Designing a small binder for a deazaflavin-dependent nitroreductase

How can a small protein cover an oily surface that has charged groups along its edge? This site on the deazaflavin-dependent nitroreductase of Mycobacteriales presents aromatic rings and methionines beside arginines and exposed loop backbone. A partner must fit the nonpolar surface while making up for any water it strips from polar groups.

Target sequence: MLAWGSMDQESVDIPEHLRYRDGQYVFERFAGTAATTASLRTRQRFTRFLRAIHRPWFAVRMPDGVAELTTVTRKSGQPRSTLVRAYRDGQRACLMSIAGEHALWLKNIRADPHITLRFRGTTLSGAARDPRDDEERRAIADAFCQTHPFDYMENMFHRRGLPNRQKIVELHKAWLDGGTALILEAD

Starting binder, 64 residues with two helices: MEKEKEKEFEKLMEQFAKAFDKFIDEFKELKKSGKGNKKKDKKFLIIFIILINIMYLIYYFFFR

Predicted starting complex, target first:
Amino acid sequence: MLAWGSMDQESVDIPEHLRYRDGQYVFERFAGTAATTASLRTRQRFTRFLRAIHRPWFAVRMPDGVAELTTVTRKSGQPRSTLVRAYRDGQRACLMSIAGEHALWLKNIRADPHITLRFRGTTLSGAARDPRDDEERRAIADAFCQTHPFDYMENMFHRRGLPNRQKIVELHKAWLDGGTALILEAD
Amino acid sequence: MEKEKEKEFEKLMEQFAKAFDKFIDEFKELKKSGKGNKKKDKKFLIIFIILINIMYLIYYFFFR
């Protein structure tokens, strides 16, 4: 049994079947089926469906590795909130879009980078930005490859078989490679 | 006590993972065979929702 957060993420390779196809993430469980070519609209509908299941649970207690992101919509100027995968380290945080630039909330950030991330017990606000260099990209990878209990549940949902730290790190690195990650520095 | 609770969590996660894998395999086999229909699709959706909620129950029982 591996201890939490003991694995060096740099030594873990991304399995080829987890790498994005045509810029899109495909669940391991559906590899080799017609679902592997699901449209962006279908993926968005599935995401909304899952969010409806997640919301009541996260309202009880926000898990480690999840935060409520609030962005400003460019068209209306109104706040919009959603749940995202995010990790905090002091006054800095990182957040990640599995869908990359296709995510509506990321488009909002590109138009107005001021955001709020509400973690359990702590809220950070500031401007989000891309990582500036390889050092920051590594810091994001290290943060996303800390393995918390929620990551085991998530991995079991996304990947076949028993969850473990290597499988969690493989999945998160695949998301970082094919998706988009941002850094928030608190005001 | 923390060690015993961690072992219980891992046991339940293993049991759930096996059940979830089996459920998904049955769904994929049904779709591949062409024997599915709207009633079977609805049944699988309901079971899928139940399984996700059980997964959350396991998580929140141990990490509330």

All structures and effects on binding here are computational predictions, not experimental measurements. Each design makes replacements in the baseline, the best binder so far.

What does p.Ile49Met + p.Asn53Glu do in the second helix? Result: the calculation disfavors it. Met49 keeps contact with target Phe49 and reaches target Ile53, while Glu53 retains the hydrogen bond to target Trp57. The contacts do not explain the setback, though placing a charge beside this nonpolar patch may be costly.

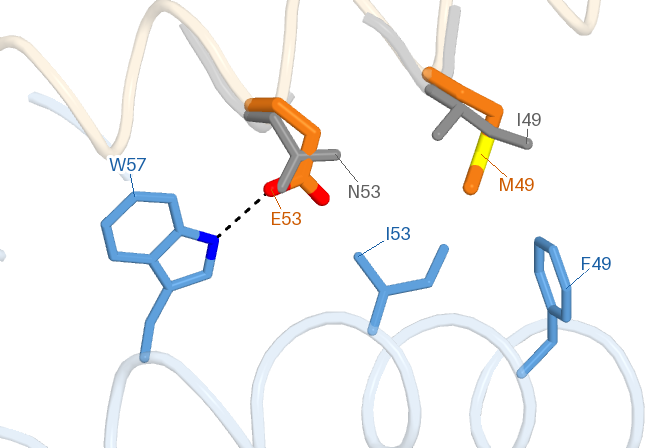
p.Ile49Met + p.Asn53Glu near target Phe49, Ile53 and Trp57, with old side chains gray, new ones orange and target residues blue. In every panel, a dashed line is a polar contact in that particular model; the text goes by what most predictions agree on, which may be fewer bonds.

How does the first helix respond to p.Glu6Met + p.Glu14Gln + p.Ile24Met + p.Lys28Glu? Result: binding is predicted to strengthen, and this becomes the baseline. Where Glu6 only grazed the target, Met6 lies against target Pro149 and Tyr152. Gln14 adds a hydrogen bond to the target's Pro163 backbone, Met24 reaches target Phe30, and Glu28 meets target Thr33 where lysine had bonded to the Arg29 backbone. Broader coverage may help, but the credit is shared.

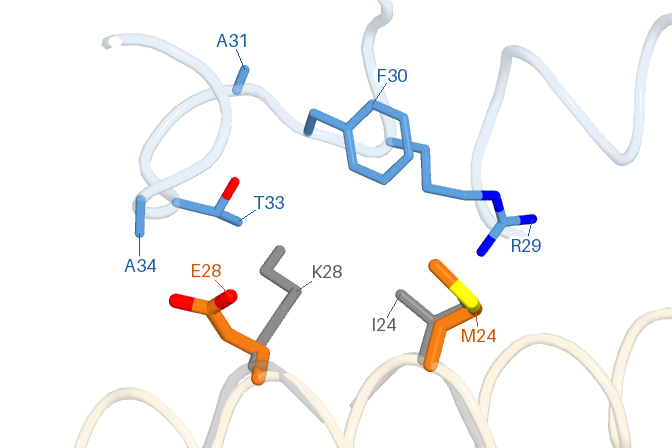
p.Ile24Met + p.Lys28Glu beside target Arg29, Phe30 and Thr33.

What happens with p.Phe16Val alone? Result: predicted binding weakens. Both side chains touch target Met156, but valine is smaller and, being branched near the backbone, less suited to a helix. Either property could matter.

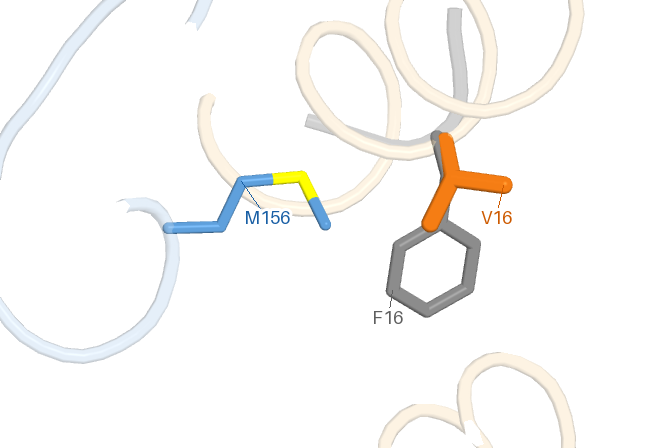
p.Phe16Val beside target Met156.

How does p.Phe9Tyr + p.Glu10Lys + p.Phe48Ile + p.Asn53Ile fare? Result: it is disfavored by the calculation. Tyr9 and Lys10 gain hydrogen bonds to the target's Pro149 backbone and Tyr152, respectively. However, Ile48 loses the ring's contacts with target Phe46, Leu50 and Phe157, and Ile53 cannot hydrogen-bond to target Trp57. These losses in the second helix seem to outweigh the gains.

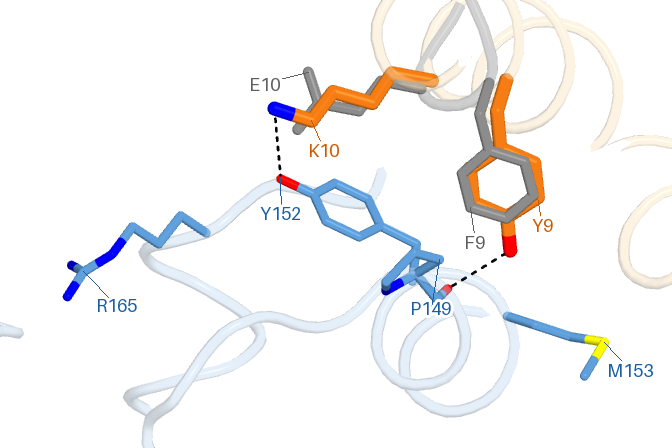
p.Phe9Tyr + p.Glu10Lys near target Pro149 and Tyr152.

What follows from p.Tyr56Val? Result: binding is predicted to weaken greatly. Tyr56, in the second helix, hydrogen-bonds to target His54 and nestles among Trp57, Phe58 and Met153. Valine keeps only the Trp57 contact. This pocket appears to want a large ring with a polar tip, although this replacement cannot separate those two features.

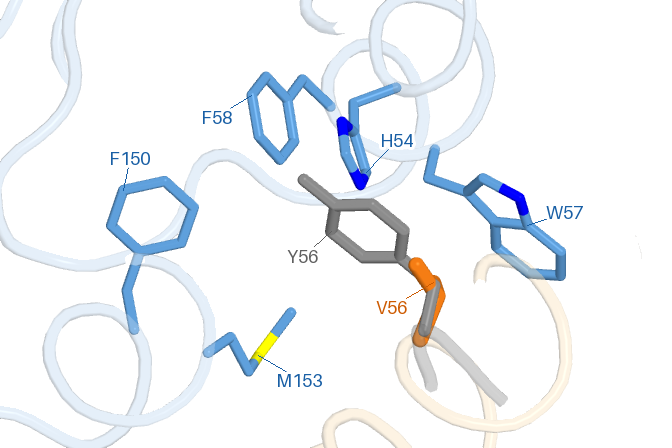
p.Tyr56Val amid target His54, Trp57, Phe58 and Met153.

What about p.Phe20Asn + p.Phe48Val + p.Asn53Asp + p.Arg64Glu? Result: the calculation strongly disfavors it. No reliable bound arrangement emerges, so the new contacts are unknown. Binder Phe20 and Phe48 both met target Phe157, and removing both rings plausibly undermines the nonpolar center.

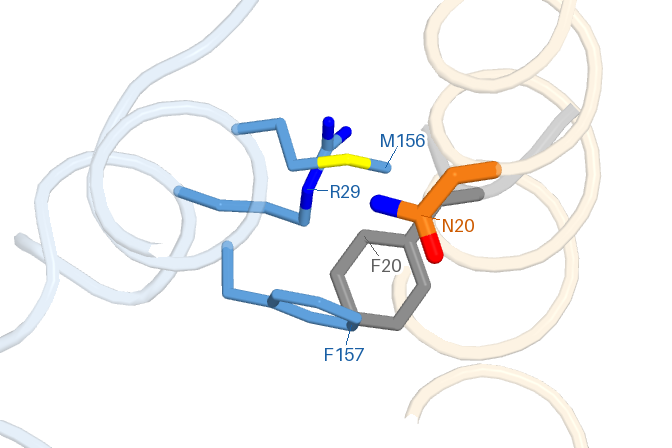
p.Phe20Asn near target Arg29, Met156 and Phe157.

Where does p.Phe16Tyr + p.Asp25Glu lead? Result: to weaker predicted binding. Tyr16 still rests on target Met156, but Glu25 loses aspartate's salt bridge to target Arg160. Keeping a charge need not preserve its pairing, and the added hydroxyl at 16 may also contribute.

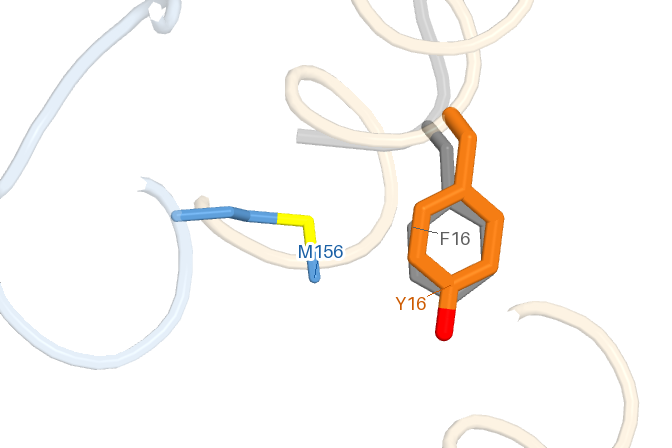
p.Phe16Tyr beside target Met156.

What does p.Tyr60Trp + p.Arg64Lys do at the binder's C-terminal end? Result: predicted binding is essentially unchanged, and the baseline stays. Trp60 gives up tyrosine's hydrogen bonds to the backbone of target Trp57 and Arg61, but lies against target Trp57 and Val60. The larger ring may compensate. Position 64 has little contact either way.

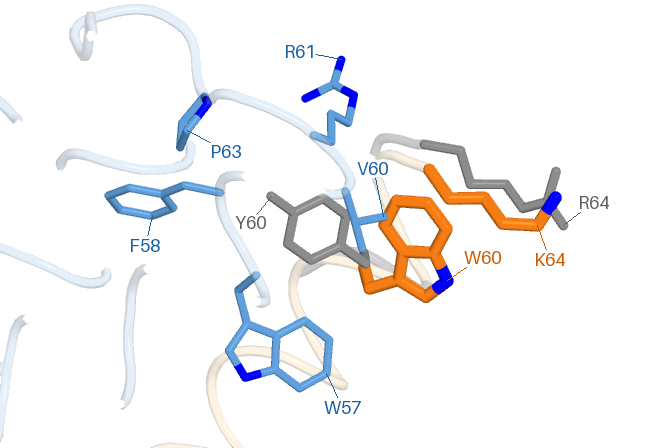
p.Tyr60Trp + p.Arg64Lys near target Trp57, Val60 and Arg61.

What is the effect of p.Asp21Asn, midway along the first helix? Result: the calculation favors it, and it is carried forward. The salt bridge to target Arg29 becomes a hydrogen bond, and the bond to the target's Gly161 backbone remains. Farther away, binder Met6 gains target Thr147 and His148. A neutral amide may be cheaper to bury than a carboxylate, or may let the helix settle differently.

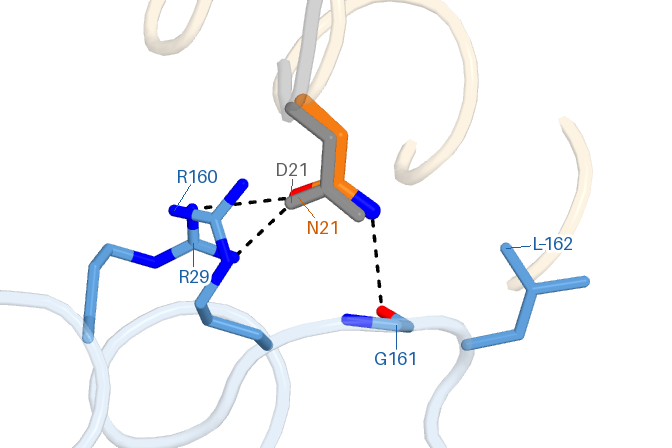
p.Asp21Asn near target Arg29, Arg160 and Gly161.

How is p.Met13Arg + p.Phe16Leu + p.Glu28Asp + p.Phe48Arg received? Result: far weaker binding is predicted, and the binder cannot be placed with confidence. Met13 had covered target Tyr152 and Met153, and binder Phe48 sat among target phenylalanines and Leu50. Arginines probably suit those nonpolar settings poorly, though no replacement is tested alone.

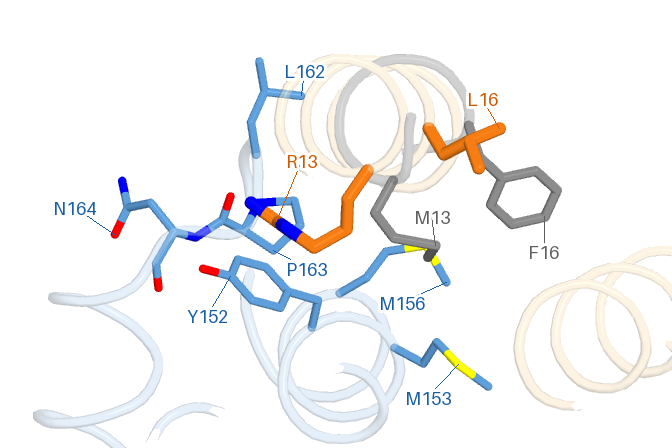
p.Met13Arg + p.Phe16Leu near target Tyr152, Met153 and Met156, with the variant laid onto the baseline's pose.

What comes of p.Phe9Ile + p.Gln14Leu? Result: it is strongly disfavored by the calculation. Ile9 loses the ring's hold on target Pro149 and Tyr152. Leu14 still touches target Leu162 but cannot make glutamine's bond to the Pro163 backbone. Binder Met6 also sheds contacts, suggesting that this end of the helix loosens.

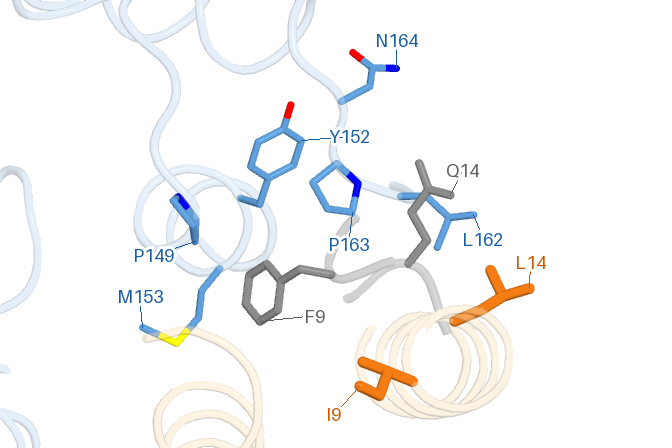
p.Phe9Ile + p.Gln14Leu near target Pro149, Tyr152, Leu162 and Pro163.

How does p.Phe20Tyr + p.Leu30Asp compare? Result: it is predicted to strengthen binding and becomes the baseline. The ring at 20 keeps target Met156 and exchanges Arg29 for Phe157, while binder Asp25 and Glu28 gain salt bridges to target Arg29. Those pairings may explain the gain. Neither residue at binder position 30 steadily touches the target, but an indirect contribution is possible.

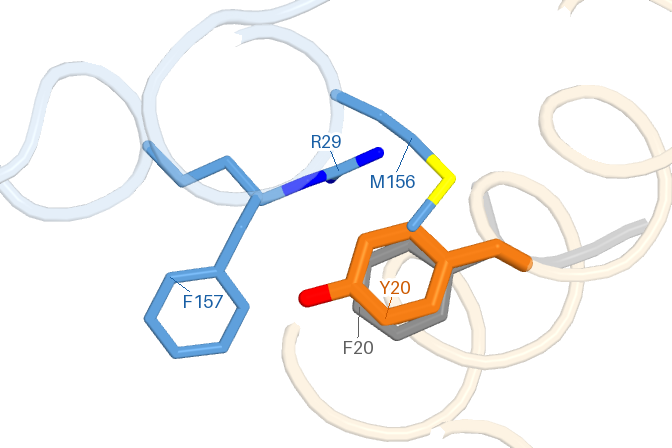
p.Phe20Tyr near target Arg29, Met156 and Phe157.

What does the calculation make of p.Met6Tyr + p.Phe16Trp + p.Asp25Tyr + p.Met55Gln? Result: it strongly disfavors the set. Met6 had spread across target Trp4 and Thr147 through Pro149, as well as Tyr152, whereas the stiffer tyrosine keeps only Pro149. Tyr25 forfeits the salt bridge to target Arg29. Trp16 and Gln55 keep their partners, so the likeliest costs lie at 6 and 25.

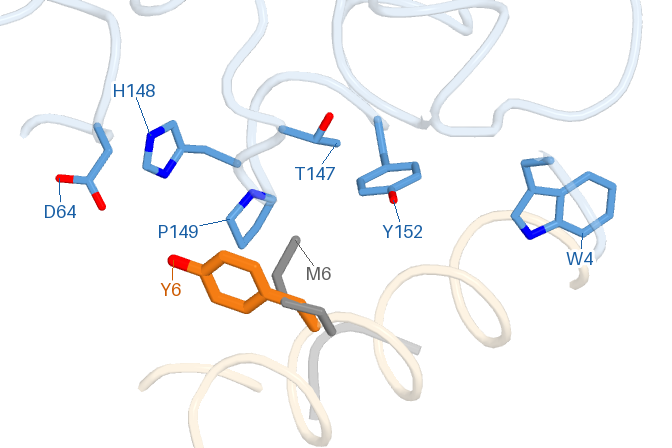
p.Met6Tyr near target Trp4, Thr147, His148, Pro149 and Tyr152.

What happens with p.Ala17Leu + p.Phe63Glu? Result: predicted binding drops sharply. Leu17 keeps target Met156 but trades Pro163 for Gly161 and Leu162. Glu63 leaves target Pro149 for a salt bridge with Arg61, and binder Met6 loses much of its footing. Extra bulk at 17 may displace the helix, and the new ion pair may not repay the lost ring.

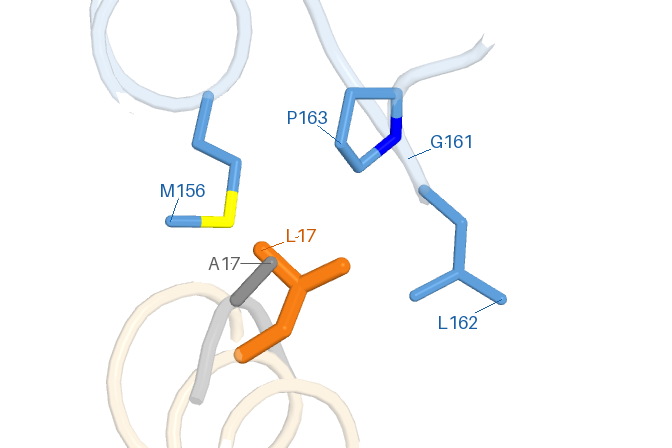
p.Ala17Leu near target Met156, Gly161, Leu162 and Pro163.

Where does p.Glu10Asp + p.Tyr56Asp + p.Tyr60Gly + p.Phe63Thr leave the design? Result: strongly disfavored by the calculation, with no trustworthy model of the complex. The second helix loses the rings that covered target Trp57, Phe58, Arg61 and Pro149. As with valine earlier, removing Tyr56 is a likely cause, though the other replacements may add to it.

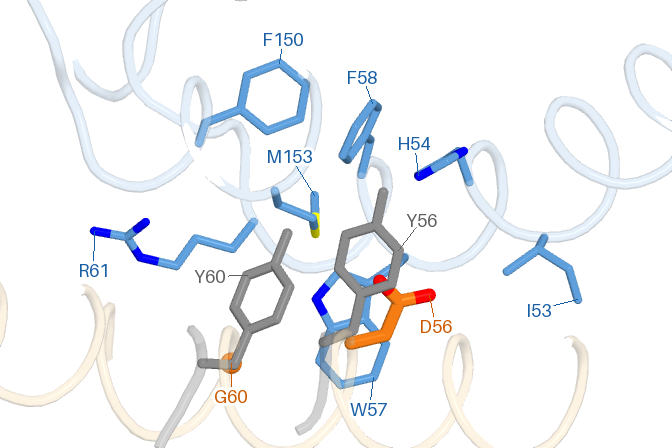
p.Tyr56Asp + p.Tyr60Gly near target His54, Trp57, Phe58 and Arg61.

And p.Glu10Arg + p.Gln14Glu + p.Tyr20Phe + p.Met55Lys? Result: binding is predicted to weaken greatly. Arg10 keeps the hydrogen bond to target Tyr152, but Glu14 loses the bond to the target's Pro163 backbone, and Phe20 loses target Met156. Lys55 gains a salt bridge to target Glu154 while bringing charge against Met153 and Phe157. Burying that charge and losing the amide at 14 are both plausible costs.

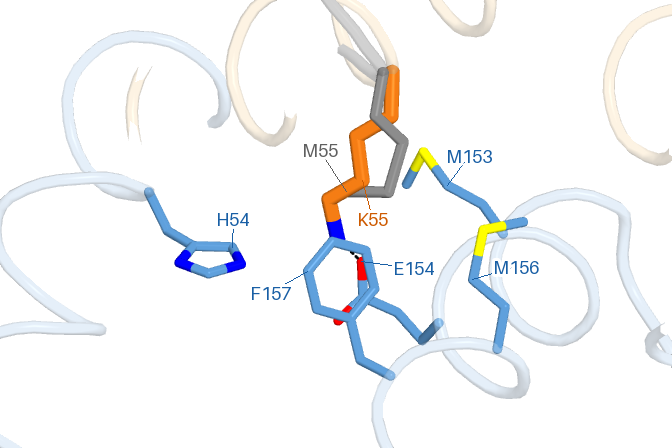
p.Met55Lys near target Met153, Glu154 and Phe157.

The best design overall carries p.Glu6Met + p.Glu14Gln + p.Phe20Tyr + p.Asp21Asn + p.Ile24Met + p.Lys28Glu + p.Leu30Asp. Its interface is confidently modelled, and the calculation strongly favors it over the start.

Final sequence: MEKEKMKEFEKLMQQFAKAYNKFMDEFEEDKKSGKGNKKKDKKFLIIFIILINIMYLIYYFFFR

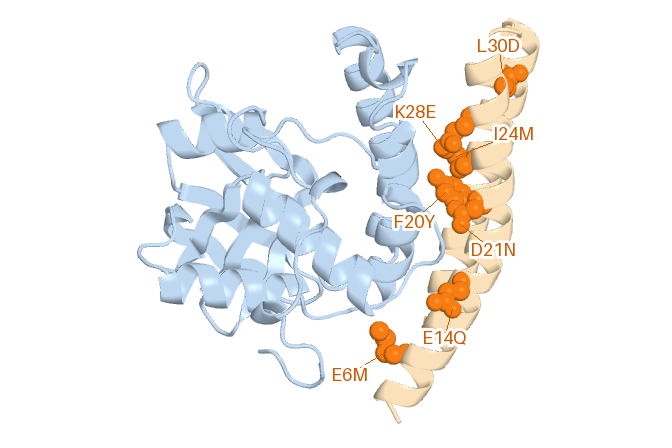
The final complex, with the target pale blue, the binder pale orange and side chains that differ from the start as orange spheres.

What, then, does this target want? The predictions favor an aromatic center: binder Tyr56 in the pocket by target His54 and Trp57, and Phe16 against target Met156, both supported by single replacements. Grouped replacements also point to rings at binder 9, 20, 48 and 63, flexible methionine at 6 and a small residue at 17. Position 60 appears to accept tyrosine or tryptophan.

At the polar edge, the predictions favor neutral Asn21 and, less certainly, Gln14 bonding to the target's loop backbone, with Asp25 and Glu28 facing its arginines. They advise against shrinking the central rings or putting charges at nonpolar binder positions such as 13, 48 and 55, even where a new salt bridge forms.